# Editing a minibinder against a transcriptional regulator

The target is a transcriptional regulator, or possibly one domain of it.

Target sequence: MNRLSNAQLKAFDEWLFDYRFIDNKIALRKLELQTDMNTEVDKNIGGGRSNFVSKVTEDVVSRWDSDRELKGLSNFKEAVIATLNLLDEELTDIFNLRWGVGSSNTWEEIAYTRHLSRKSIYRKRERILEIFSKKIGM

Starting binder: SEDFSRFDPELRRVLEIVQRLLDAAMASGSQTAKRALIRILRGLLREMILPQEAREIFNRMIRQLQ

Predicted starting complex, target first:
Amino acid sequence: MNRLSNAQLKAFDEWLFDYRFIDNKIALRKLELQTDMNTEVDKNIGGGRSNFVSKVTEDVVSRWDSDRELKGLSNFKEAVIATLNLLDEELTDIFNLRWGVGSSNTWEEIAYTRHLSRKSIYRKRERILEIFSKKIGM
Amino acid sequence: SEDFSRFDPELRRVLEIVQRLLDAAMASGSQTAKRALIRILRGLLREMILPQEAREIFNRMIRQLQ
């Protein structure tokens, strides 16, 4: 069994902050793919009305399904959800205190709030990050 | 003015893109383009985590298109 290095733990800890923005990142990428299609499709001038609407309805799902960046974002979101599904109530509360929307807690603050020793909170941090690393295929 | 830089990077970029689409739809006068953009804006309102100020901007854009 390979334990995560301190550098890996730090990197995953920082990466999980992206989860609170993941829906916005996905929305942005979908919009970019939609916009790029509309700017490249019609070489004839004029309204582009039918071209804009047709491309939005006809091709968007295929473009979204094939995009590597969007797939990466979706995989990250799925991995976090799968991680949360494996956490007990205590680890879920710790996850939300650390990485939840609007949260700014340090690990020391979480330890204080949860009445945990420094050793205990960092062991729980490692457990959460270890589960997450397995869900993203590391 | 419309200083989107106060918003997080993803939201800022979304606002820049939809502002350009709004300008194009209004300039074209195309009702089909306007309706398509309204659907996009409503989708963004459903899918994104937005501060109240950004929600008001999106709703204002929708009103302009109607």

Every structure and binding outcome here is a computed prediction, not a measurement.

## 1. M48N

Q: Is M48N likely to harm binding?

A: Yes, it is predicted to be very harmful. In the starting binder, our baseline, loop residue M48 rests against target N24 and A27. With asparagine there, the model finds no reliable placement for the binder. A shorter, polar side chain probably cannot replace methionine's flexible, greasy reach. M48 stays.

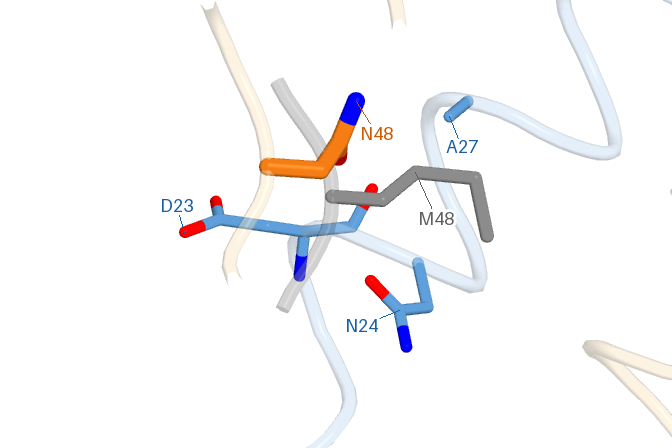
M48N overlaid on the earlier pose near target D23, N24 and A27, with the old side chain gray, the new one orange and target residues blue. Here and below, any dashes link polar atoms that lie close in one sampled model; the text goes by what most predictions agree on, which may be fewer bonds.

## 2. A25I

Q: Were the binder to carry A25I, how would it fare against the baseline?

A: Likely better. In helix 1, A25 has no consistent contact with the target, whereas isoleucine reaches target V56. Binder L21 also gains contact with that valine, and binder I17 with target M37. The larger side chain appears to extend a hydrophobic patch. A25I joins the baseline.

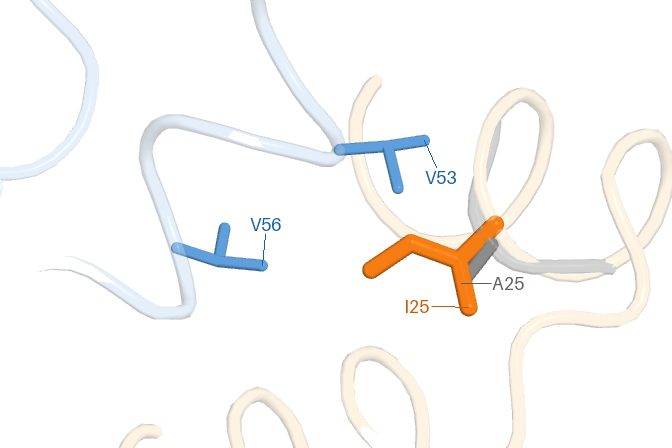
A25I beside target V53 and V56, with the old binder overlaid on the new pose.

## 3. L44I

Q: In which direction does L44I push predicted binding?

A: Sharply downward. L44, in helix 2, only grazes target A27, yet the variant has no dependable pose. So light a contact does not explain the loss. Isoleucine branches closer to the backbone, which may disturb the helix or the binder's own packing. L44 stays.

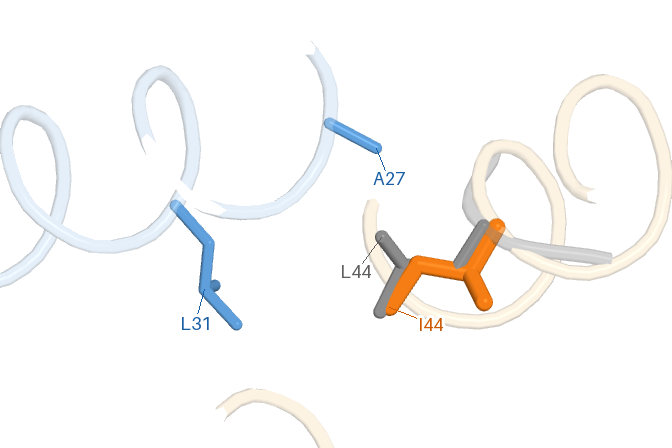
L44I overlaid on the earlier pose, near target A27 and L31.

## 4. M48Y

Q: I only have budget for variants expected to improve binding. Does M48Y qualify?

A: It doesn't; predicted binding falls steeply. Methionine lies against target N24 and A27. Tyrosine instead touches target R20, F21, N24 and V101, and hydrogen-bonds to target N24 and the backbone of target R20. These contacts belong to a different pose, suggesting that the rigid ring does not fit the original arrangement. The baseline keeps M48.

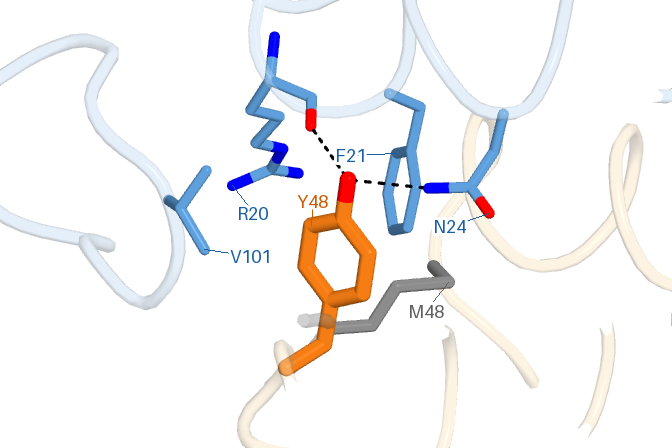
M48Y among target R20, F21, N24 and V101, with the old binder overlaid on the new pose.

## 5. I49T

Q: True or false: compared with the baseline, I49T changes predicted binding very little.

A: False; predicted binding improves. Both residues hydrogen-bond to target N24 through their backbone, so the contacts do not account for the gain. This loop position may simply suit a small polar side chain better than a greasy one. I49T is carried forward.

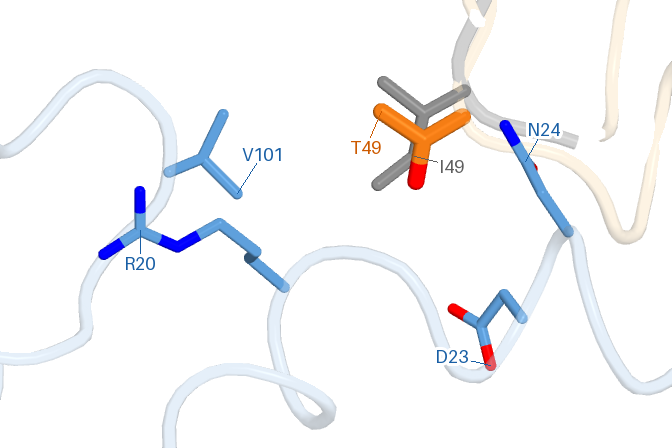
I49T with target R20, D23, N24 and V101.

## 6. E10I and E47F

Q: Would a variant with E10I and E47F outcompete the baseline for the target?

A: Yes, the prediction is that it would. In helix 1, E10 contacts target N24, K25 and L28, forming a salt bridge with the lysine. Isoleucine gives up the bridge, keeps those neighbors and adds target F21. In helix 2, E47 brushes target D23 and K30, while phenylalanine brushes only the aspartate.

Hydrophobic packing at position 10 is a plausible reason, though this comparison cannot separate the edits. Both enter the baseline.

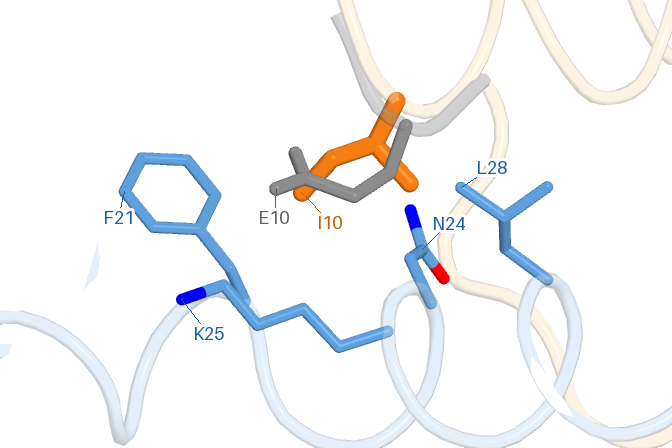
E10I with target F21, N24, K25 and L28.

## 7. R20I

Q: Is R20I likely to hurt binding?

A: No, it is predicted to be neutral. Binder R20, in helix 1, leans on target F52. Isoleucine keeps that contact and adds target M37 without a clear benefit, so arginine's charge seems dispensable. The baseline is unchanged.

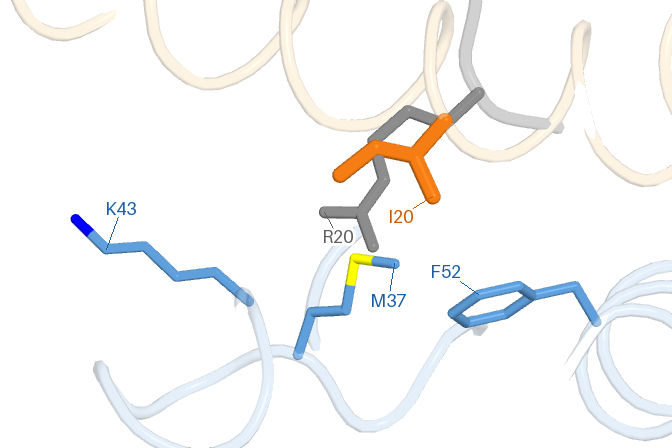
R20I with target M37, K43 and F52.

## 8. I10V

Q: How would a binder carrying I10V fare relative to the baseline?

A: Likely on par. Valine, one carbon smaller, loses target F21 but still meets target N24, K25 and L28. Reaching the aromatic ring therefore looks optional for a nonpolar residue here. I10 stays.

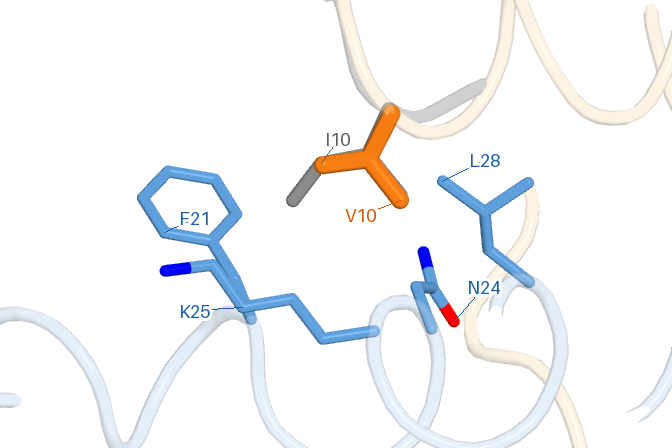
I10V with target F21, N24, K25 and L28.

## 9. T49S

Q: Which way does T49S move predicted binding?

A: Nowhere; it stays about level. Serine preserves the loop's backbone hydrogen bond to target N24, and threonine's extra methyl group appears to add little. The baseline retains T49.

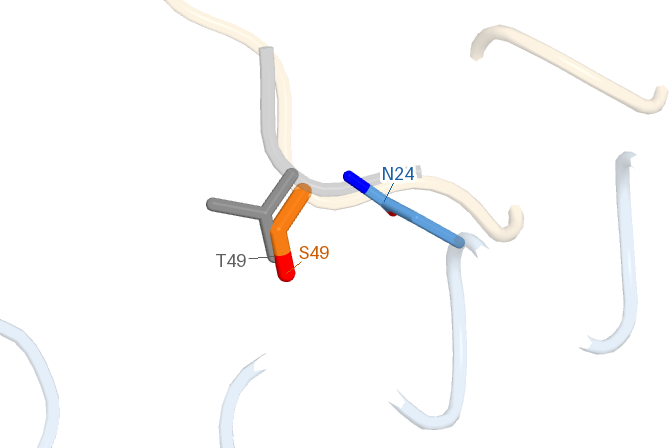
T49S beside target N24.

## 10. R13P and R20N

Q: My budget covers only predicted improvements. Does R13P with R20N qualify?

A: It doesn't; modeled binding is far worse. In the baseline, R13 contacts target L28 and binder R20 contacts target F52, but the variant cannot be placed with confidence. Proline lacks the backbone hydrogen that a helix needs, making it the natural suspect within helix 1, although R20N may contribute. Neither edit is kept.

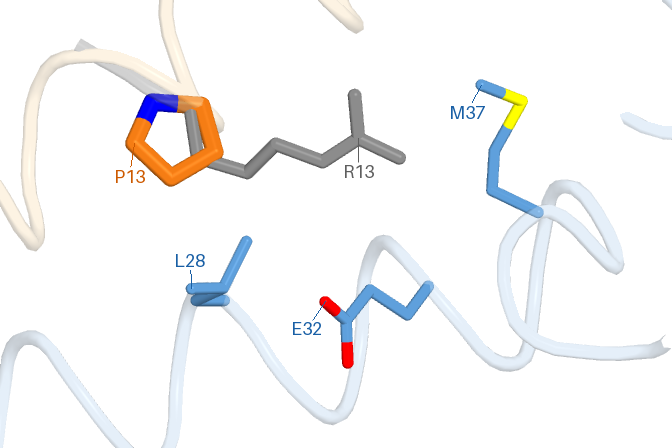
R13P overlaid on the earlier pose, near target L28, E32 and M37.

## 11. R20M

Q: True or false: R20M makes little difference to predicted binding.

A: True. Methionine trades arginine's contact with target F52 for one with target M37. Together with R20I, this suggests that the position accepts several side chains that offer some hydrocarbon surface. Binder R20 stays.

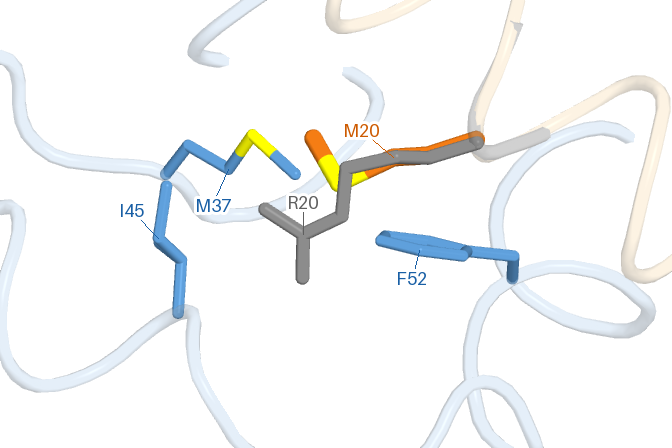
R20M with target M37, I45 and F52.

## 12. V18L and D23N

Q: Would a variant with V18L and D23N outcompete the baseline?

A: Plausibly not; the models look evenly matched. Both edits lie in helix 1. Leucine meets target L31 just as valine does, and binder position 23 has no lasting target contact as either aspartate or asparagine. The target probably sees much the same chemistry, and neither edit is adopted.

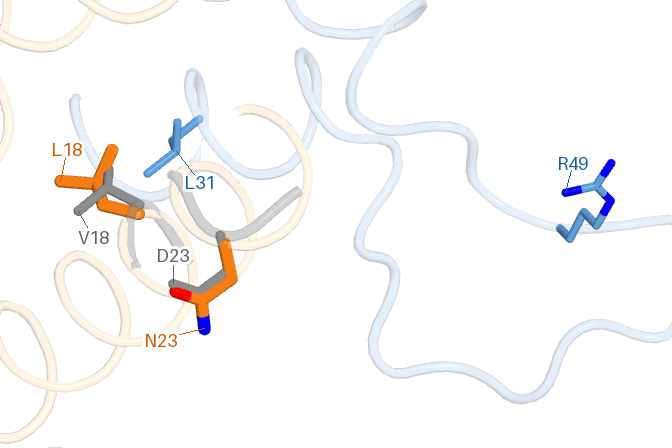
V18L and D23N with target L31 and R49.

## 13. I10E

Q: Is I10E likely to be harmful to binding?

A: Yes, the predicted harm is large. Isoleucine sits against target F21, N24, K25 and L28, and restoring glutamate leaves no trustworthy pose. A charge may be costly on this partly hydrophobic surface. Glutamate does form a salt bridge in the starting binder, so the size of the penalty may depend on the other edits now present. I10 stays.

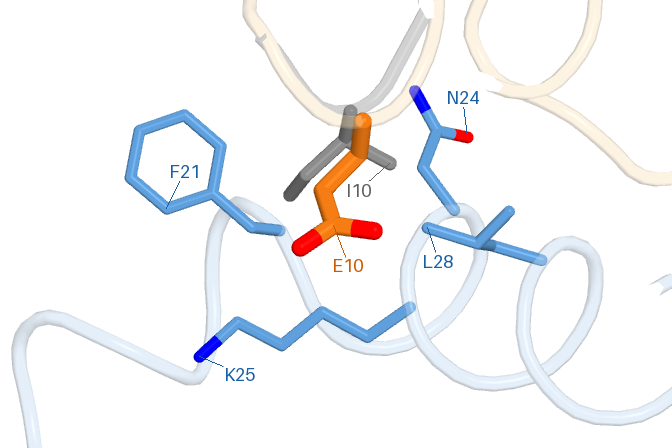
I10E overlaid on the earlier pose, near target F21, N24, K25 and L28.

## 14. D23E

Q: Were the binder to carry D23E, how would it compare with the baseline?

A: Likely about the same. Glutamate keeps the negative charge and adds length, but still makes no stable contact with the target. Binder position 23 again seems peripheral, and it remains aspartate.

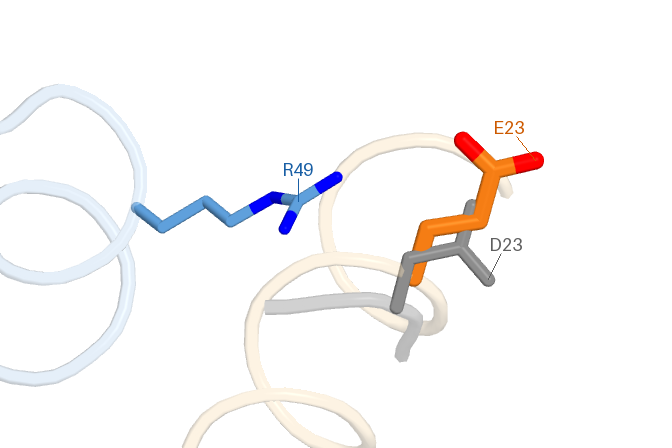
D23E with target R49.

## 15. A36F

Q: In which direction does A36F shift predicted binding?

A: Far downward. In helix 2, A36 nestles against target V56 and T57, while phenylalanine touches only the valine. The losses spread to helix 1, where L21 and I25 lose target V56, and A24 loses target F52. The bulky ring probably wedges apart surfaces that alanine lets close. A36 stays.

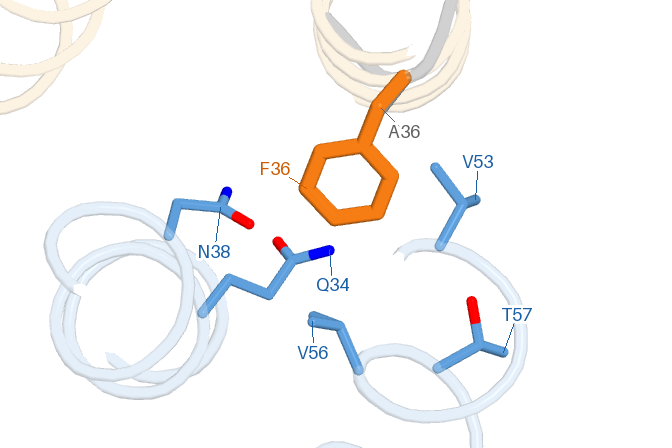
A36F near target Q34, N38, V53, V56 and T57, with the old binder overlaid on the new pose.

## 16. F47H

Q: I can only afford variants expected to bind better. Does F47H make the cut?

A: It doesn't; predicted binding is flat. Phenylalanine and histidine both just skim target D23, so a more polar ring seems to matter little here. The baseline keeps F47.

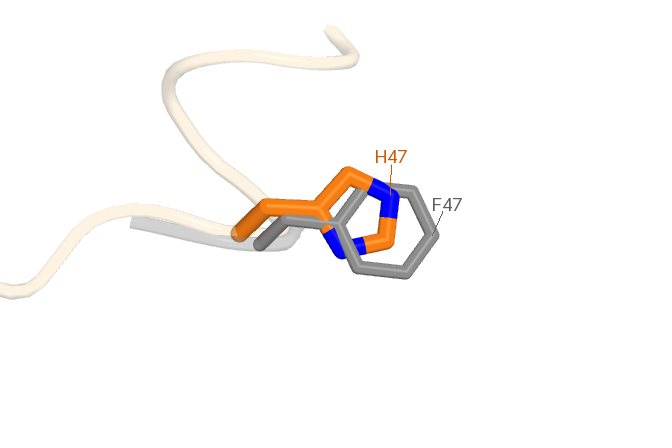
F47H, with no target residue close enough to be drawn.

## 17. I40K and F47Y

Q: True or false: I40K with F47Y leaves predicted binding nearly unchanged.

A: False; predicted binding deteriorates. In helix 2, I40 presses against target Q34 and V56, whereas lysine offers only a hydrogen bond to the glutamine. Where F47 skims target D23, tyrosine hydrogen-bonds to it and lies against target D23, I26 and A27. Elsewhere, binder I17 gains target T35, and binder L37 picks up target V56 as binder L21 loses it.

Placing a charge beside that hydrophobic patch may outweigh the new hydrogen bonds, but neither edit is tested alone. Both are dropped.

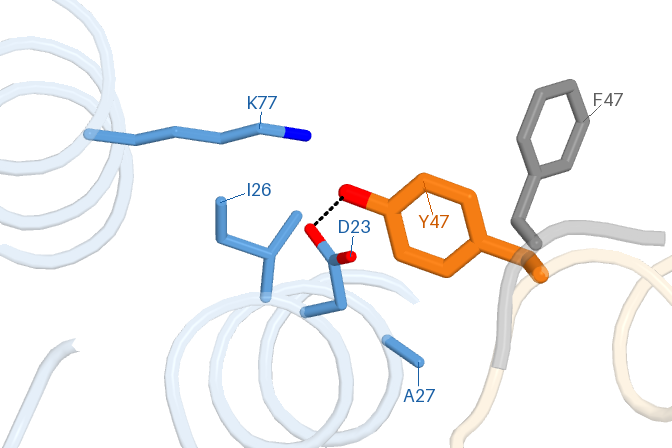
F47Y with target D23, I26, A27 and K77.

## 18. A24E and T49S

Q: Would a variant with A24E and T49S beat the baseline to the target?

A: Plausibly not; they are predicted to be evenly matched. In helix 1, A24 touches target R49 and F52. Glutamate keeps only the phenylalanine contact, forming no salt bridge with the arginine despite their opposite charges. Serine again maintains the backbone hydrogen bond to target N24. Neither edit is kept.

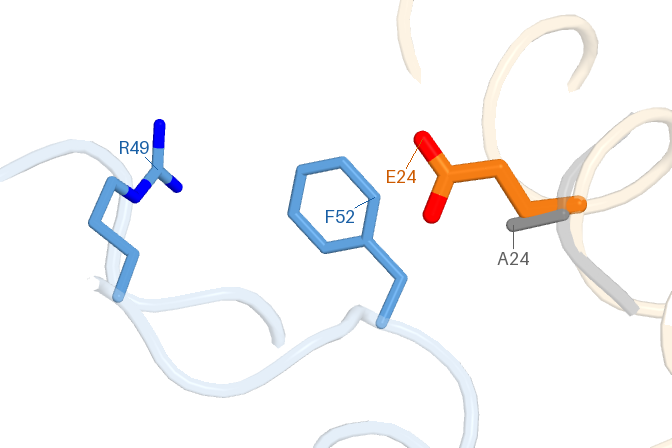
A24E with target R49 and F52.

## What this target wants from a binder

The best design carries E10I, A25I, E47F and I49T. It is predicted to bind far better than the start, with a confidently modeled interface.

Final binder: SEDFSRFDPILRRVLEIVQRLLDAIMASGSQTAKRALIRILRGLLRFMTLPQEAREIFNRMIRQLQ

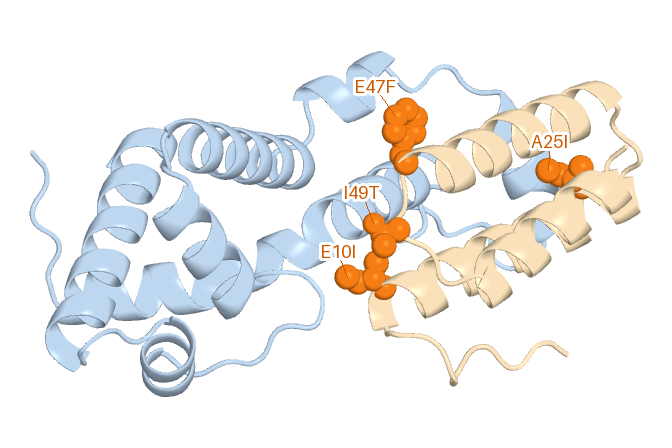
The final complex, with the target pale blue, the binder pale orange and side chains that differ from the start as orange spheres.

The predictions favor a largely hydrophobic face on binder helix 1. Isoleucine or valine suits position 10, beside target N24, K25 and L28. Binder V14, I17 and V18 gather around target L31, while binder L21 and I25 cover the patch around target F52, V53 and V56. Helix 2 meets that patch with small alanines at 33 and 36 and a nonpolar I40.

In the binder's loop, the models favor methionine at 48, against target N24 and A27, and a small polar threonine or serine at 49, whose backbone hydrogen-bonds to target N24. There is latitude at binder position 20 for isoleucine or methionine, at 23 for asparagine or glutamate, and at 47 for histidine.

The predictions argue against glutamate at binder position 10, a bulky ring at 36, isoleucine at 44, and asparagine or tyrosine at 48. Proline at 13 and lysine at 40 also look worth avoiding, though that evidence comes only from paired edits.